# Design review: a minibinder against a DUF3861 protein

The target is a DUF3861 domain-containing protein from Gammaproteobacteria, and the sequence used here may be a single domain of it.

Target sequence: MQSETNQVKTGKSKGFRVIIEPIDAVGEMADQRLEFEVEDRENVFATVENIKAHTELDAQSATQLAVGLRILGPMMMQQRKHPLFVNFMPHFKDFMLNLKSTVKRGLGK

The site is mostly helical, a hydrophobic surface bordered by charged and polar side chains. A 65-residue minibinder meets it with two helices joined by a loop.

Starting binder sequence: SDEELIEELERILDRLYDDYLGYSANHPGNPSYAFLLSLDIGIAFFDAYEALEEVKKKKKKKKKQ

Predicted starting complex, target first:
């Protein structure tokens, strides 16, 4: 836990836990909660910081992109032949190439 | 056979991808360049799987003839 200092976390984990709770919910929605685990030894927190630092996205968008990529990317690659994903994979590759180029430009200024 | 070789190559590639997911986050050097490296490696897996699918397509064409 670390609430009041902005520091890089170190160490090892098998992945991360995602918890989704409704914001300002009333009625039956207030009881909704989704929880699942993502196996990923890539450091998702470092991914967040790198995308924030090098893409010019605002902090919220960079966080959403980074977390989404760590959830979605490995799952789609492992299931790349599934009819839902098979025709999308070349486009996902192009997106990742553009992300790499964007981060590289950010590093060089 | 060629089919057995293709299947074995795909199994090896899948194993390497799982290893990549398990180890790519450990970078003692510059964190930003470690991140670029992880992106490069991820893109290389797209290229490898694309090449494998092209080989499979050529094999299917040959069988039809």
């Amino acid at each position: 836990m670390q609430s009041e200092t902005n520091q890089v976390k170190t160490g090892k984990s098998k992945g991360f836990r995602v918890i989704i709770e409704p914001i300002d919910a009333v009625g039956e929605m207030a009881d909704q909660r989704l929880e699942f685990e993502v196996e990923d030894r890539e450091n998702v927190f470092a991914t967040v910081e790198n995308i924030k630092a090098h893409t010019e996205l605002d902090a919220q968008s960079a966080t959403q992109l980074a977390v989404g990529l760590r959830i979605l990317g490995p799952m789609m690659m492992q299931q790349r032949k599934h009819p839902l994903f098979v025709n999308f994979m070349p486009h996902f590759k192009d997106f990742m190439l553009n992300l790499k180029s964007t981060v590289k430009r950010g590093l060089g200024k | 056979s060629d089919e057995e070789l293709i299947e074995e190559l795909e199994r090896i590639l899948d194993r390497l991808y799982d290893d990549y997911l398990g180890y790519s986050a450990n970078h003692p050097g510059n964190p930003s360049y470690a991140f670029l490296l992880s992106l490069d490696i991820g893109i290389a897996f797209f290229d490898a799987y694309e090449a494998l699918e092209e080989v499979k397509k050529k094999k299917k064409k040959k069988k039809k003839q």

Binder helix 1 lies against target P74 and M77 and forms salt bridges with target R80 and K81. Helix 2 covers target F92, M96, L99, V103 and L107, and its acidic residues pair with target K93 and K100.

Structures and binding changes alike are computed predictions, not laboratory measurements. Each trial makes one or more replacements in the reference, meaning the best binder so far, and is compared with it.

## The helix faces and the connecting loop

Trial 1 is Y to K at position 17. From what the model says, this replacement likely diminishes binding. Binder Y17 rests against target P74 and M77, and the lysine variant has no reliable pose. A flexible, charged side chain is probably a poor substitute for a broad ring on this nonpolar patch.

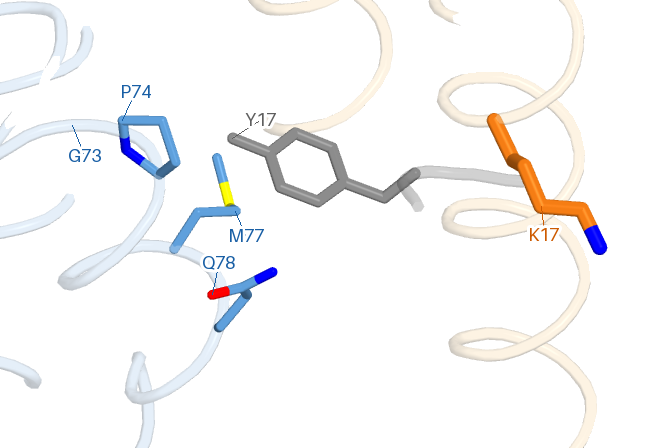
Y to K at position 17, laid onto the earlier pose, with the old side chain gray, the new one orange, and target G73, P74, M77 and Q78 blue. These views use one predicted model apiece and draw its polar contacts as dashes; the text follows the consensus of the predictions, so the two can differ.

Trial 2 combines F to L at position 35, L to A at position 36 and E to D at position 50. Once these replacements are made, the predicted interaction is undermined. In the reference, binder F35 sits among target T47, N50, I51 and V103, binder L36 meets target K104 and L107, and binder E50 pairs with target K93. The variant cannot be placed with confidence. Every new side chain is smaller, so lost reach is plausible, but no single replacement can be blamed.

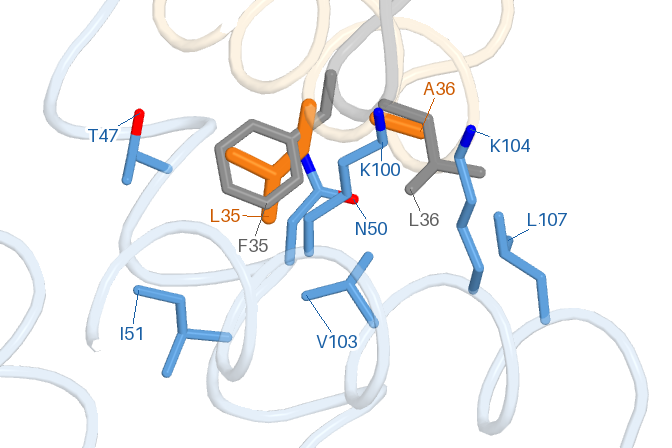
F to L at position 35 and L to A at position 36, with target T47, N50, I51, V103, K104 and L107.

Trial 3 assesses S to T at position 24; the binder is predicted to perform like the reference. Binder S24, in the loop, has no consistent partner, and threonine only grazes target E42. The extra methyl group seems to add little, and serine stays.

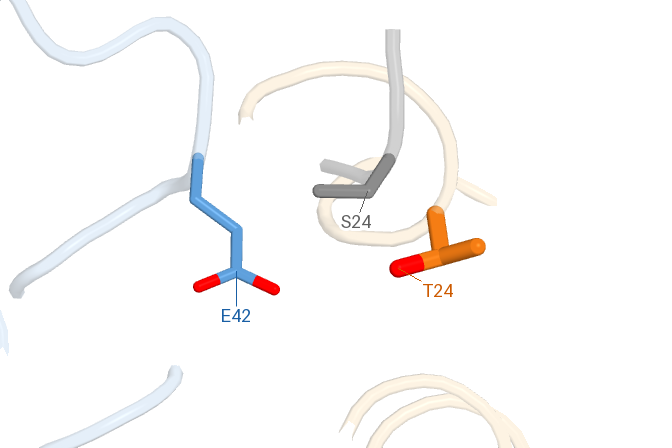
S to T at position 24, beside target E42.

Should the binder carry the replacements of trial 4, L to Y at position 39, F to Q at position 46 and E to Q at position 50, its affinity is expected to fall. Binder L39 lies against target L99 and K100, binder F46 against target M77, M89, F92 and K93, and binder E50 forms a salt bridge with that same lysine. The variant's pose is uncertain. Added bulk, a polar amide on a hydrophobic patch and a lost charge could each contribute.

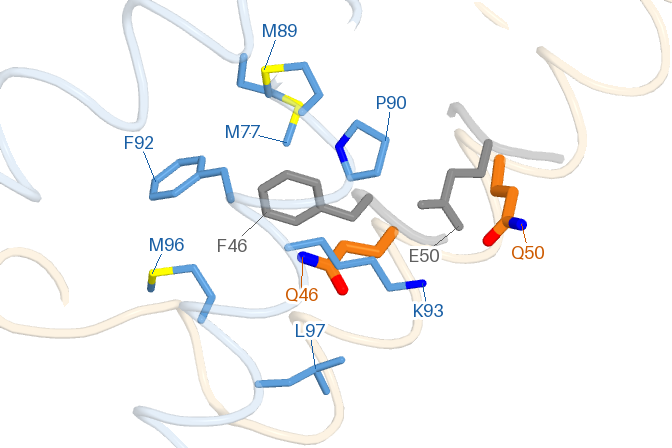
F to Q at position 46 and E to Q at position 50, laid onto the earlier pose, with target M77, M89, F92, K93 and M96.

## Around target M77 and R80

Trial 5 changes Y to K at position 49. The modelled hold on the target is looser. Binder Y49 leans on target M77 and R80, whereas the lysine variant yields no dependable pose. Removing the ring and putting a positive charge near an arginine may both be costly. The starting design remains the reference.

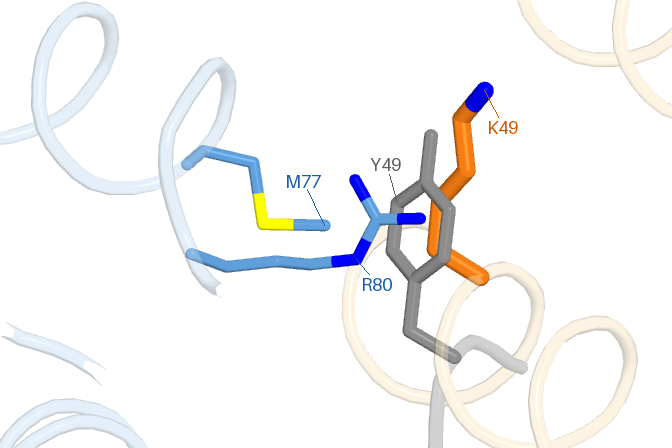
Y to K at position 49, with target M77 and R80.

In trial 6, predicted binding strength for the variant with F to Y at position 45 seems far higher than for the reference. Binder F45 only brushes target M77. Tyrosine settles against that methionine and hydrogen-bonds to its backbone and to target R80. Elsewhere, binder L13 gains contact with target R80, and binder D18 gains a salt bridge and a backbone hydrogen bond with target R41, while binder I43, Y49 and E50 give up some packing.

The only chemical addition is a hydroxyl, which plausibly anchors a loosely placed ring and helps helix 1 seat itself. This design becomes the reference.

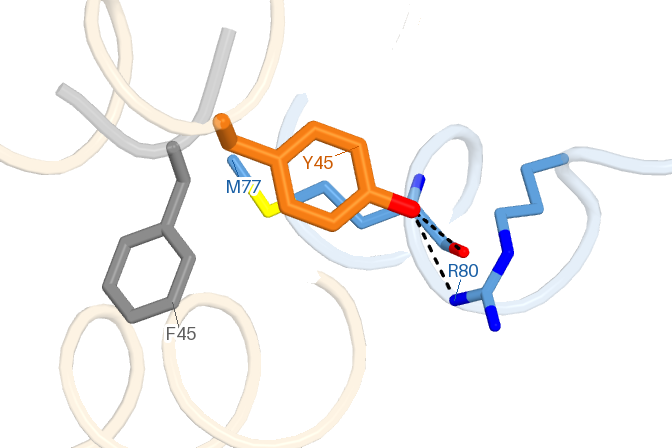
F to Y at position 45, with target M77 and R80.

Trial 7 is Y to F at position 17, which by the model's account likely has no effect on binding. Either ring covers target P74, M77 and Q78, although binder L21 loses touch with target E39 in the variant. Read alongside the lysine in trial 1, this suggests that position 17 depends on its ring and can spare the hydroxyl. The reference keeps tyrosine.

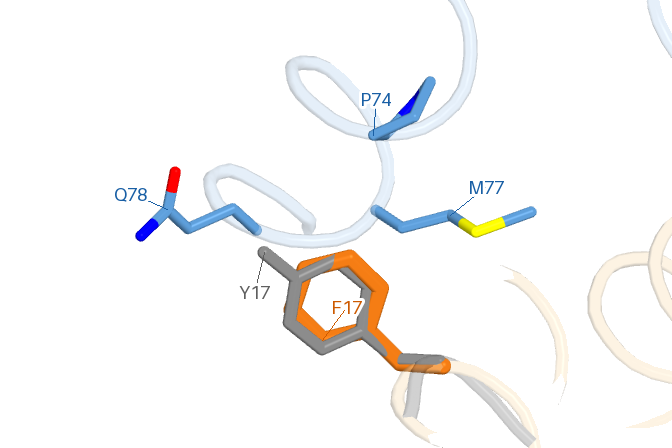
Y to F at position 17, with target P74, M77 and Q78.

Once E to D at position 10 is made in trial 8, the computed interaction is preserved as in the reference. The shorter acid retains the salt bridge with target R80 and adds a backbone hydrogen bond to it, with no evident benefit. Either acid appears to serve, and the replacement is not adopted in this trial.

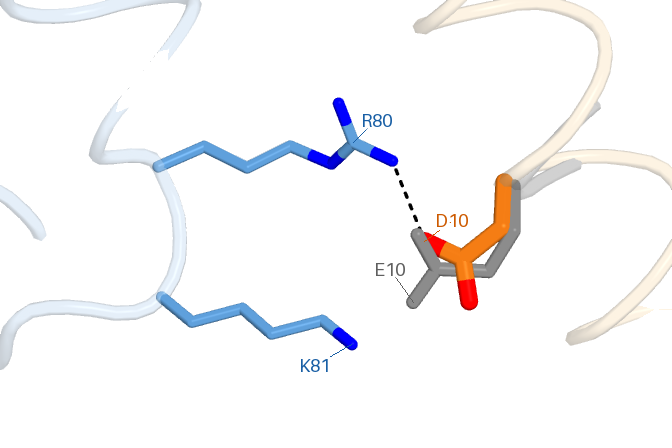
E to D at position 10, with target R80 and K81.

Trial 9 assesses L to Y at position 13; the binder is predicted to underperform the reference by a wide margin. Binder L13 lies against target R80, and no trustworthy pose emerges with tyrosine. The larger ring may crowd an arginine that binder E10, D14 and Y45 also engage.

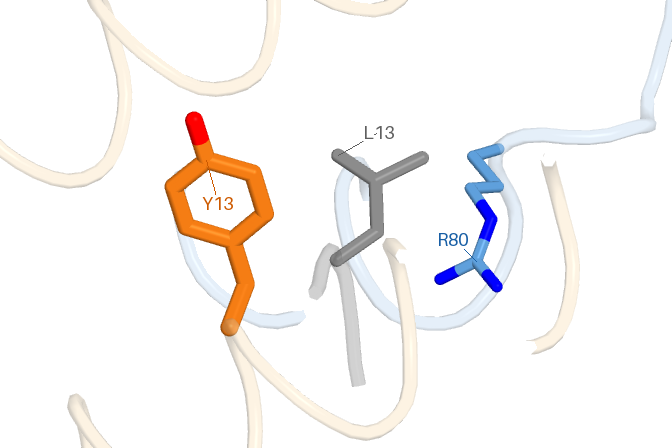
L to Y at position 13, laid onto the earlier pose, beside target R80.

Should the binder carry Y to I at position 45, as in trial 10, its predicted affinity will fall sharply. The variant has no reliable pose to inspect. Isoleucine is hydrophobic, but it lacks tyrosine's reach, and its side chain cannot hydrogen-bond to target R80 or the backbone of target M77. As with the original phenylalanine, nonpolar bulk alone seems a poor match here.

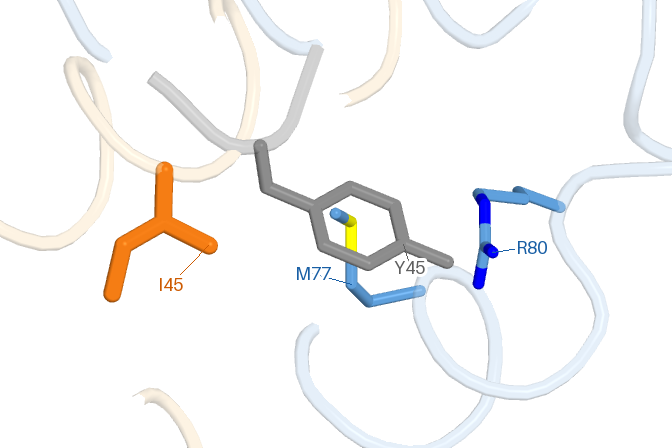
Y to I at position 45, with target M77 and R80.

## The target's E39 to E42 edge and R70

Trial 11 changes E to Y at position 10, L to M at position 21 and Y to V at position 45. The modelled hold is far looser. In the reference, binder E10 pairs with target R80, binder L21 touches target E39 and P74, and binder Y45 bonds to target M77 and R80. The new contacts are uncertain. Trial 10 makes the loss of Y45 a plausible cause, but the effects cannot be separated.

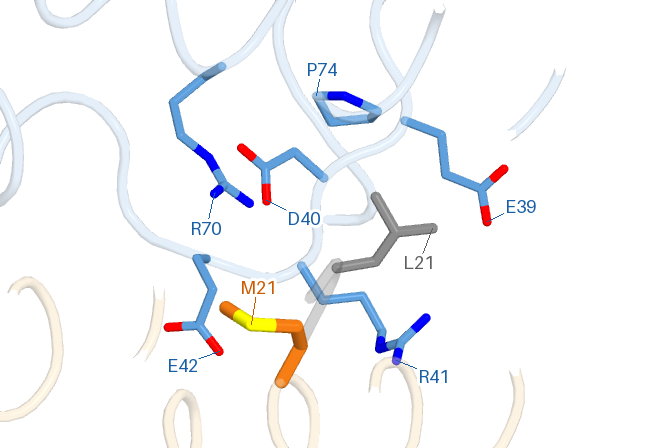
L to M at position 21, laid onto the earlier pose, with target E39, R41, E42, R70 and P74.

In trial 12, computed binding strength with L to R at position 21 seems level with the reference. Arginine keeps leucine's contact with target P74 and its backbone-to-backbone hydrogen bond with target R41. It adds a similar bond with target E42 and a salt bridge with target E39, but also brings its positive charge close to target R41. Attraction and repulsion may cancel, and leucine stays.

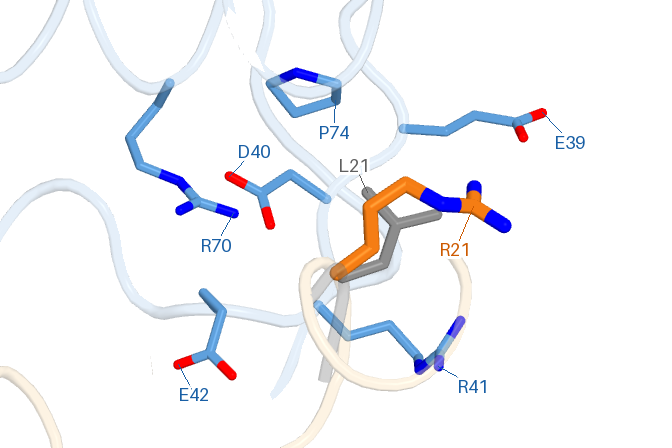
L to R at position 21, with target E39, R41, E42, R70 and P74.

Trial 13 is Y to D at position 20. From what the model says, it likely diminishes binding greatly. Binder Y20 hydrogen-bonds to target R70 and nestles among target R70, P74, M77 and M96. Aspartate forms a salt bridge with target R70 but keeps only the packing against target M77, and binder L21, L36 and F46 also lose some contact. The new charge pair apparently cannot make up for a ring that spans this part of the site.

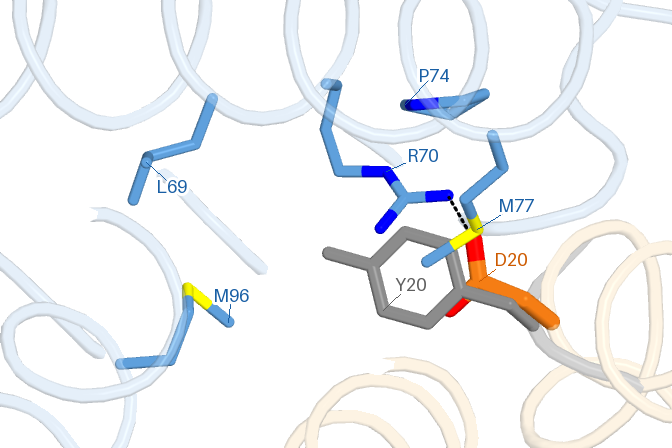
Y to D at position 20, with target L69, R70, P74, M77 and M96.

## The middle of binder helix 2

Trial 14 combines L to I at position 5, G to P at position 42 and Y to F at position 45. With these made, the predicted interaction is severely undermined. Binder L5 has no regular target contact, and binder G42 just skims target M77 and M96. The variant cannot be placed reliably. Phenylalanine reverses the favorable replacement of trial 6, and proline may distort helix 2, though their shares of the loss are unknown.

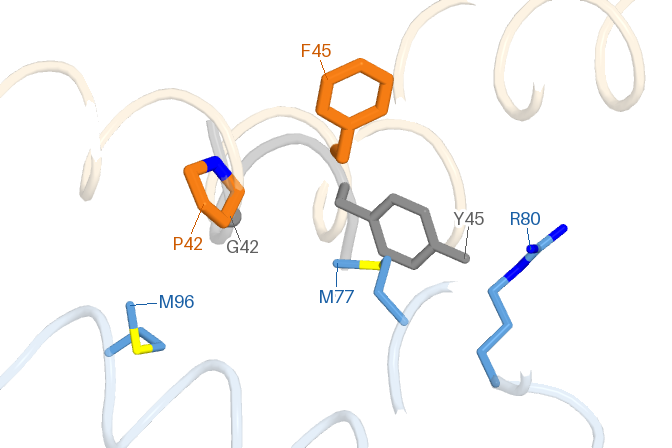
Y to F at position 45 and G to P at position 42, with target M77, R80 and M96.

Trial 15 assesses E to D at position 10, F to L at position 46 and D to E at position 47; the binder is predicted to outperform the reference. Binder D10 engages target R80 as in trial 8. Binder L46 retains contact with target M89, F92 and K93 but no longer reaches target M77 or M96. Binder E47 only grazes target K93, where aspartate makes a salt bridge. Meanwhile, binder L39 picks up target M96 and binder I43 regains target K100, while binder L36 leaves target K100 and binder Y45 loses its hydrogen bond to target R80.

These mixed changes do not clearly explain the gain. The position 10 replacement is neutral alone, which points toward position 46, position 47 or the combination. All three replacements are carried forward in the new reference.

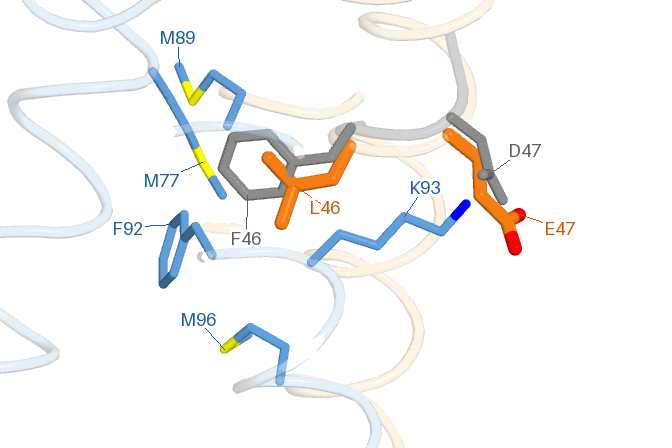
F to L at position 46 and D to E at position 47, with target M77, M89, F92, K93 and M96.

## The polar rim and the hydrophobic center

Should the binder carry Y to V at position 23, as in trial 16, its affinity is expected to hold steady. Binder Y23, in the loop, makes a backbone hydrogen bond with target E42, which valine scarcely reaches. The bond from binder S32 to target H54 also disappears. Neither seems essential, and the reference is unchanged.

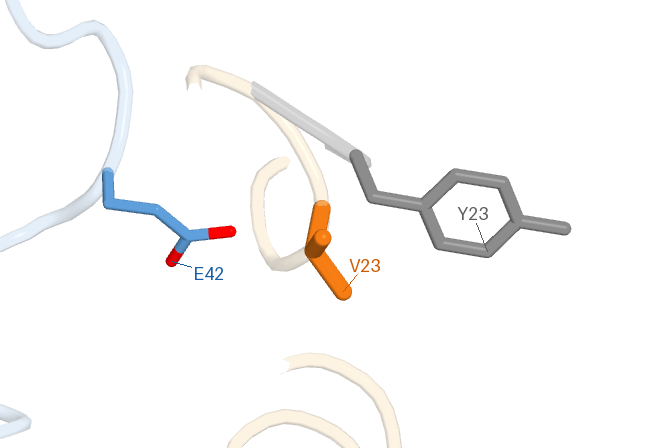
Y to V at position 23, beside target E42.

Trial 17 changes D to W at position 10. The predicted hold on the target is much looser. Aspartate's salt bridge and backbone hydrogen bond with target R80 give way to tryptophan lying against target M77, and the pose shifts. Binder L13 and D14 lose target R80, and binder Y17 leaves target P74. New contacts from binder D14 to target R41 and from binder Y17 to target E42 evidently do not compensate. An acid at position 10 probably helps keep helix 1 in register.

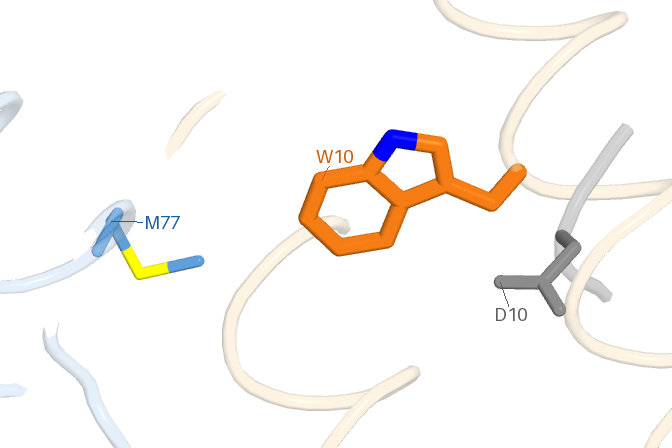
D to W at position 10, with the old binder laid onto the new pose, beside target M77.

In trial 18, modelled binding strength with L to I at position 39 seems on a par with the reference. Isoleucine still meets target L99 and K100 but not target M96, and binder S32 loses its hydrogen bond to target N50. The patch appears to accept either branched shape, and leucine is retained.

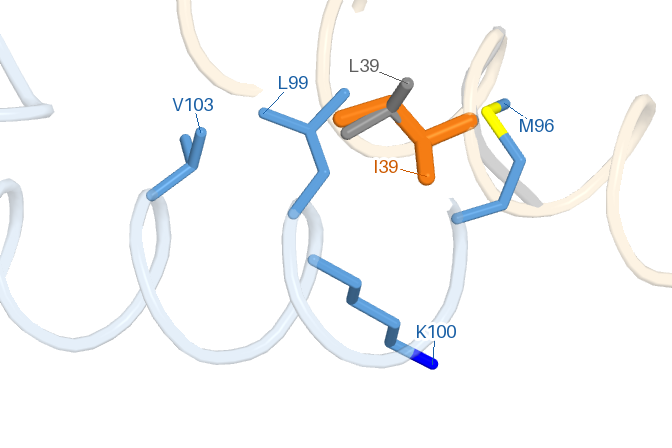
L to I at position 39, with target M96, L99, K100 and V103.

Trial 19 combines Y to I at position 20, H to F at position 27 and Y to H at position 45. According to the model, these replacements likely weaken binding a great deal. Binder I20 keeps none of tyrosine's contacts, and position 27 has no steady partner before or after. Binder H45 still touches target M77 but lacks the bond to its backbone. Helix 1 gains contacts with target R41 and K81 while losing some with target P74 and R80. Trials 10 and 13 suggest that both lost tyrosines matter, though this trial isolates neither.

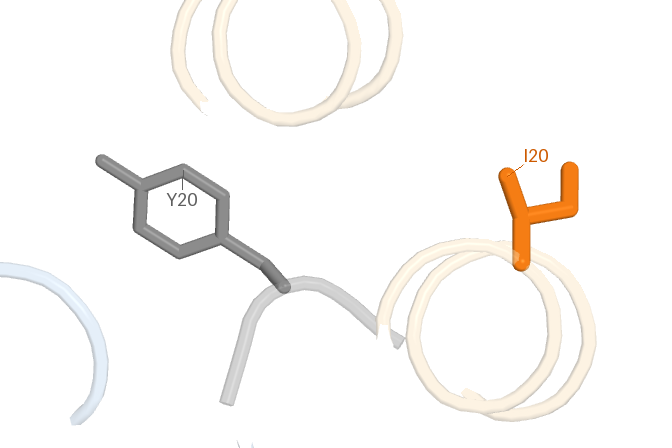
Y to I at position 20, with the old binder laid onto the new pose and no target residue near enough to be drawn.

## The whole interface

The best design is the one from trial 15. It carries F to Y at position 45 from trial 6, together with E to D at position 10, F to L at position 46 and D to E at position 47. It is predicted to bind far better than the starting design, and its interface is modelled with confidence.

Final binder sequence: SDEELIEELDRILDRLYDDYLGYSANHPGNPSYAFLLSLDIGIAYLEAYEALEEVKKKKKKKKKQ

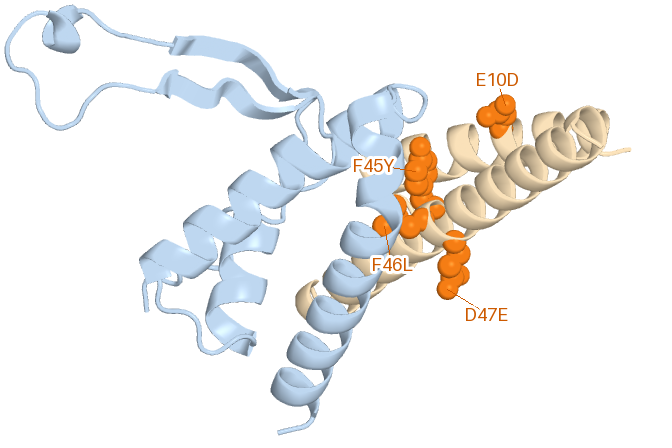
The final complex, with the target pale blue, the binder pale orange and the side chains that differ from the start as orange spheres.

The predictions favor a binder that surrounds target M77 with aromatic rings. Position 45 does best with tyrosine, probably because its hydroxyl reaches the target backbone. Position 20 favors a tyrosine that bonds to target R70 while covering the nearby hydrophobic surface, and position 17 accepts tyrosine or phenylalanine. Beside target R80, the preference is for either acid at position 10 and for leucine over tyrosine at position 13.

Along helix 2, the favored design has hydrophobic side chains at positions 35, 36, 39, 43 and 46, tyrosine at 49, and acids at 40 and 50 facing target K100 and K93, respectively. Much of that pattern rests on modelled contacts and combined replacements, so it is less certain. The single replacements tried at positions 21, 23, 24 and 39 are tolerated without gain.

The predictions argue against lysine at position 17 or 49, a bulky aromatic at 10 or 13, and giving up the tyrosine at 20 or 45. Proline within helix 2 is also suspect, although it is never tested alone.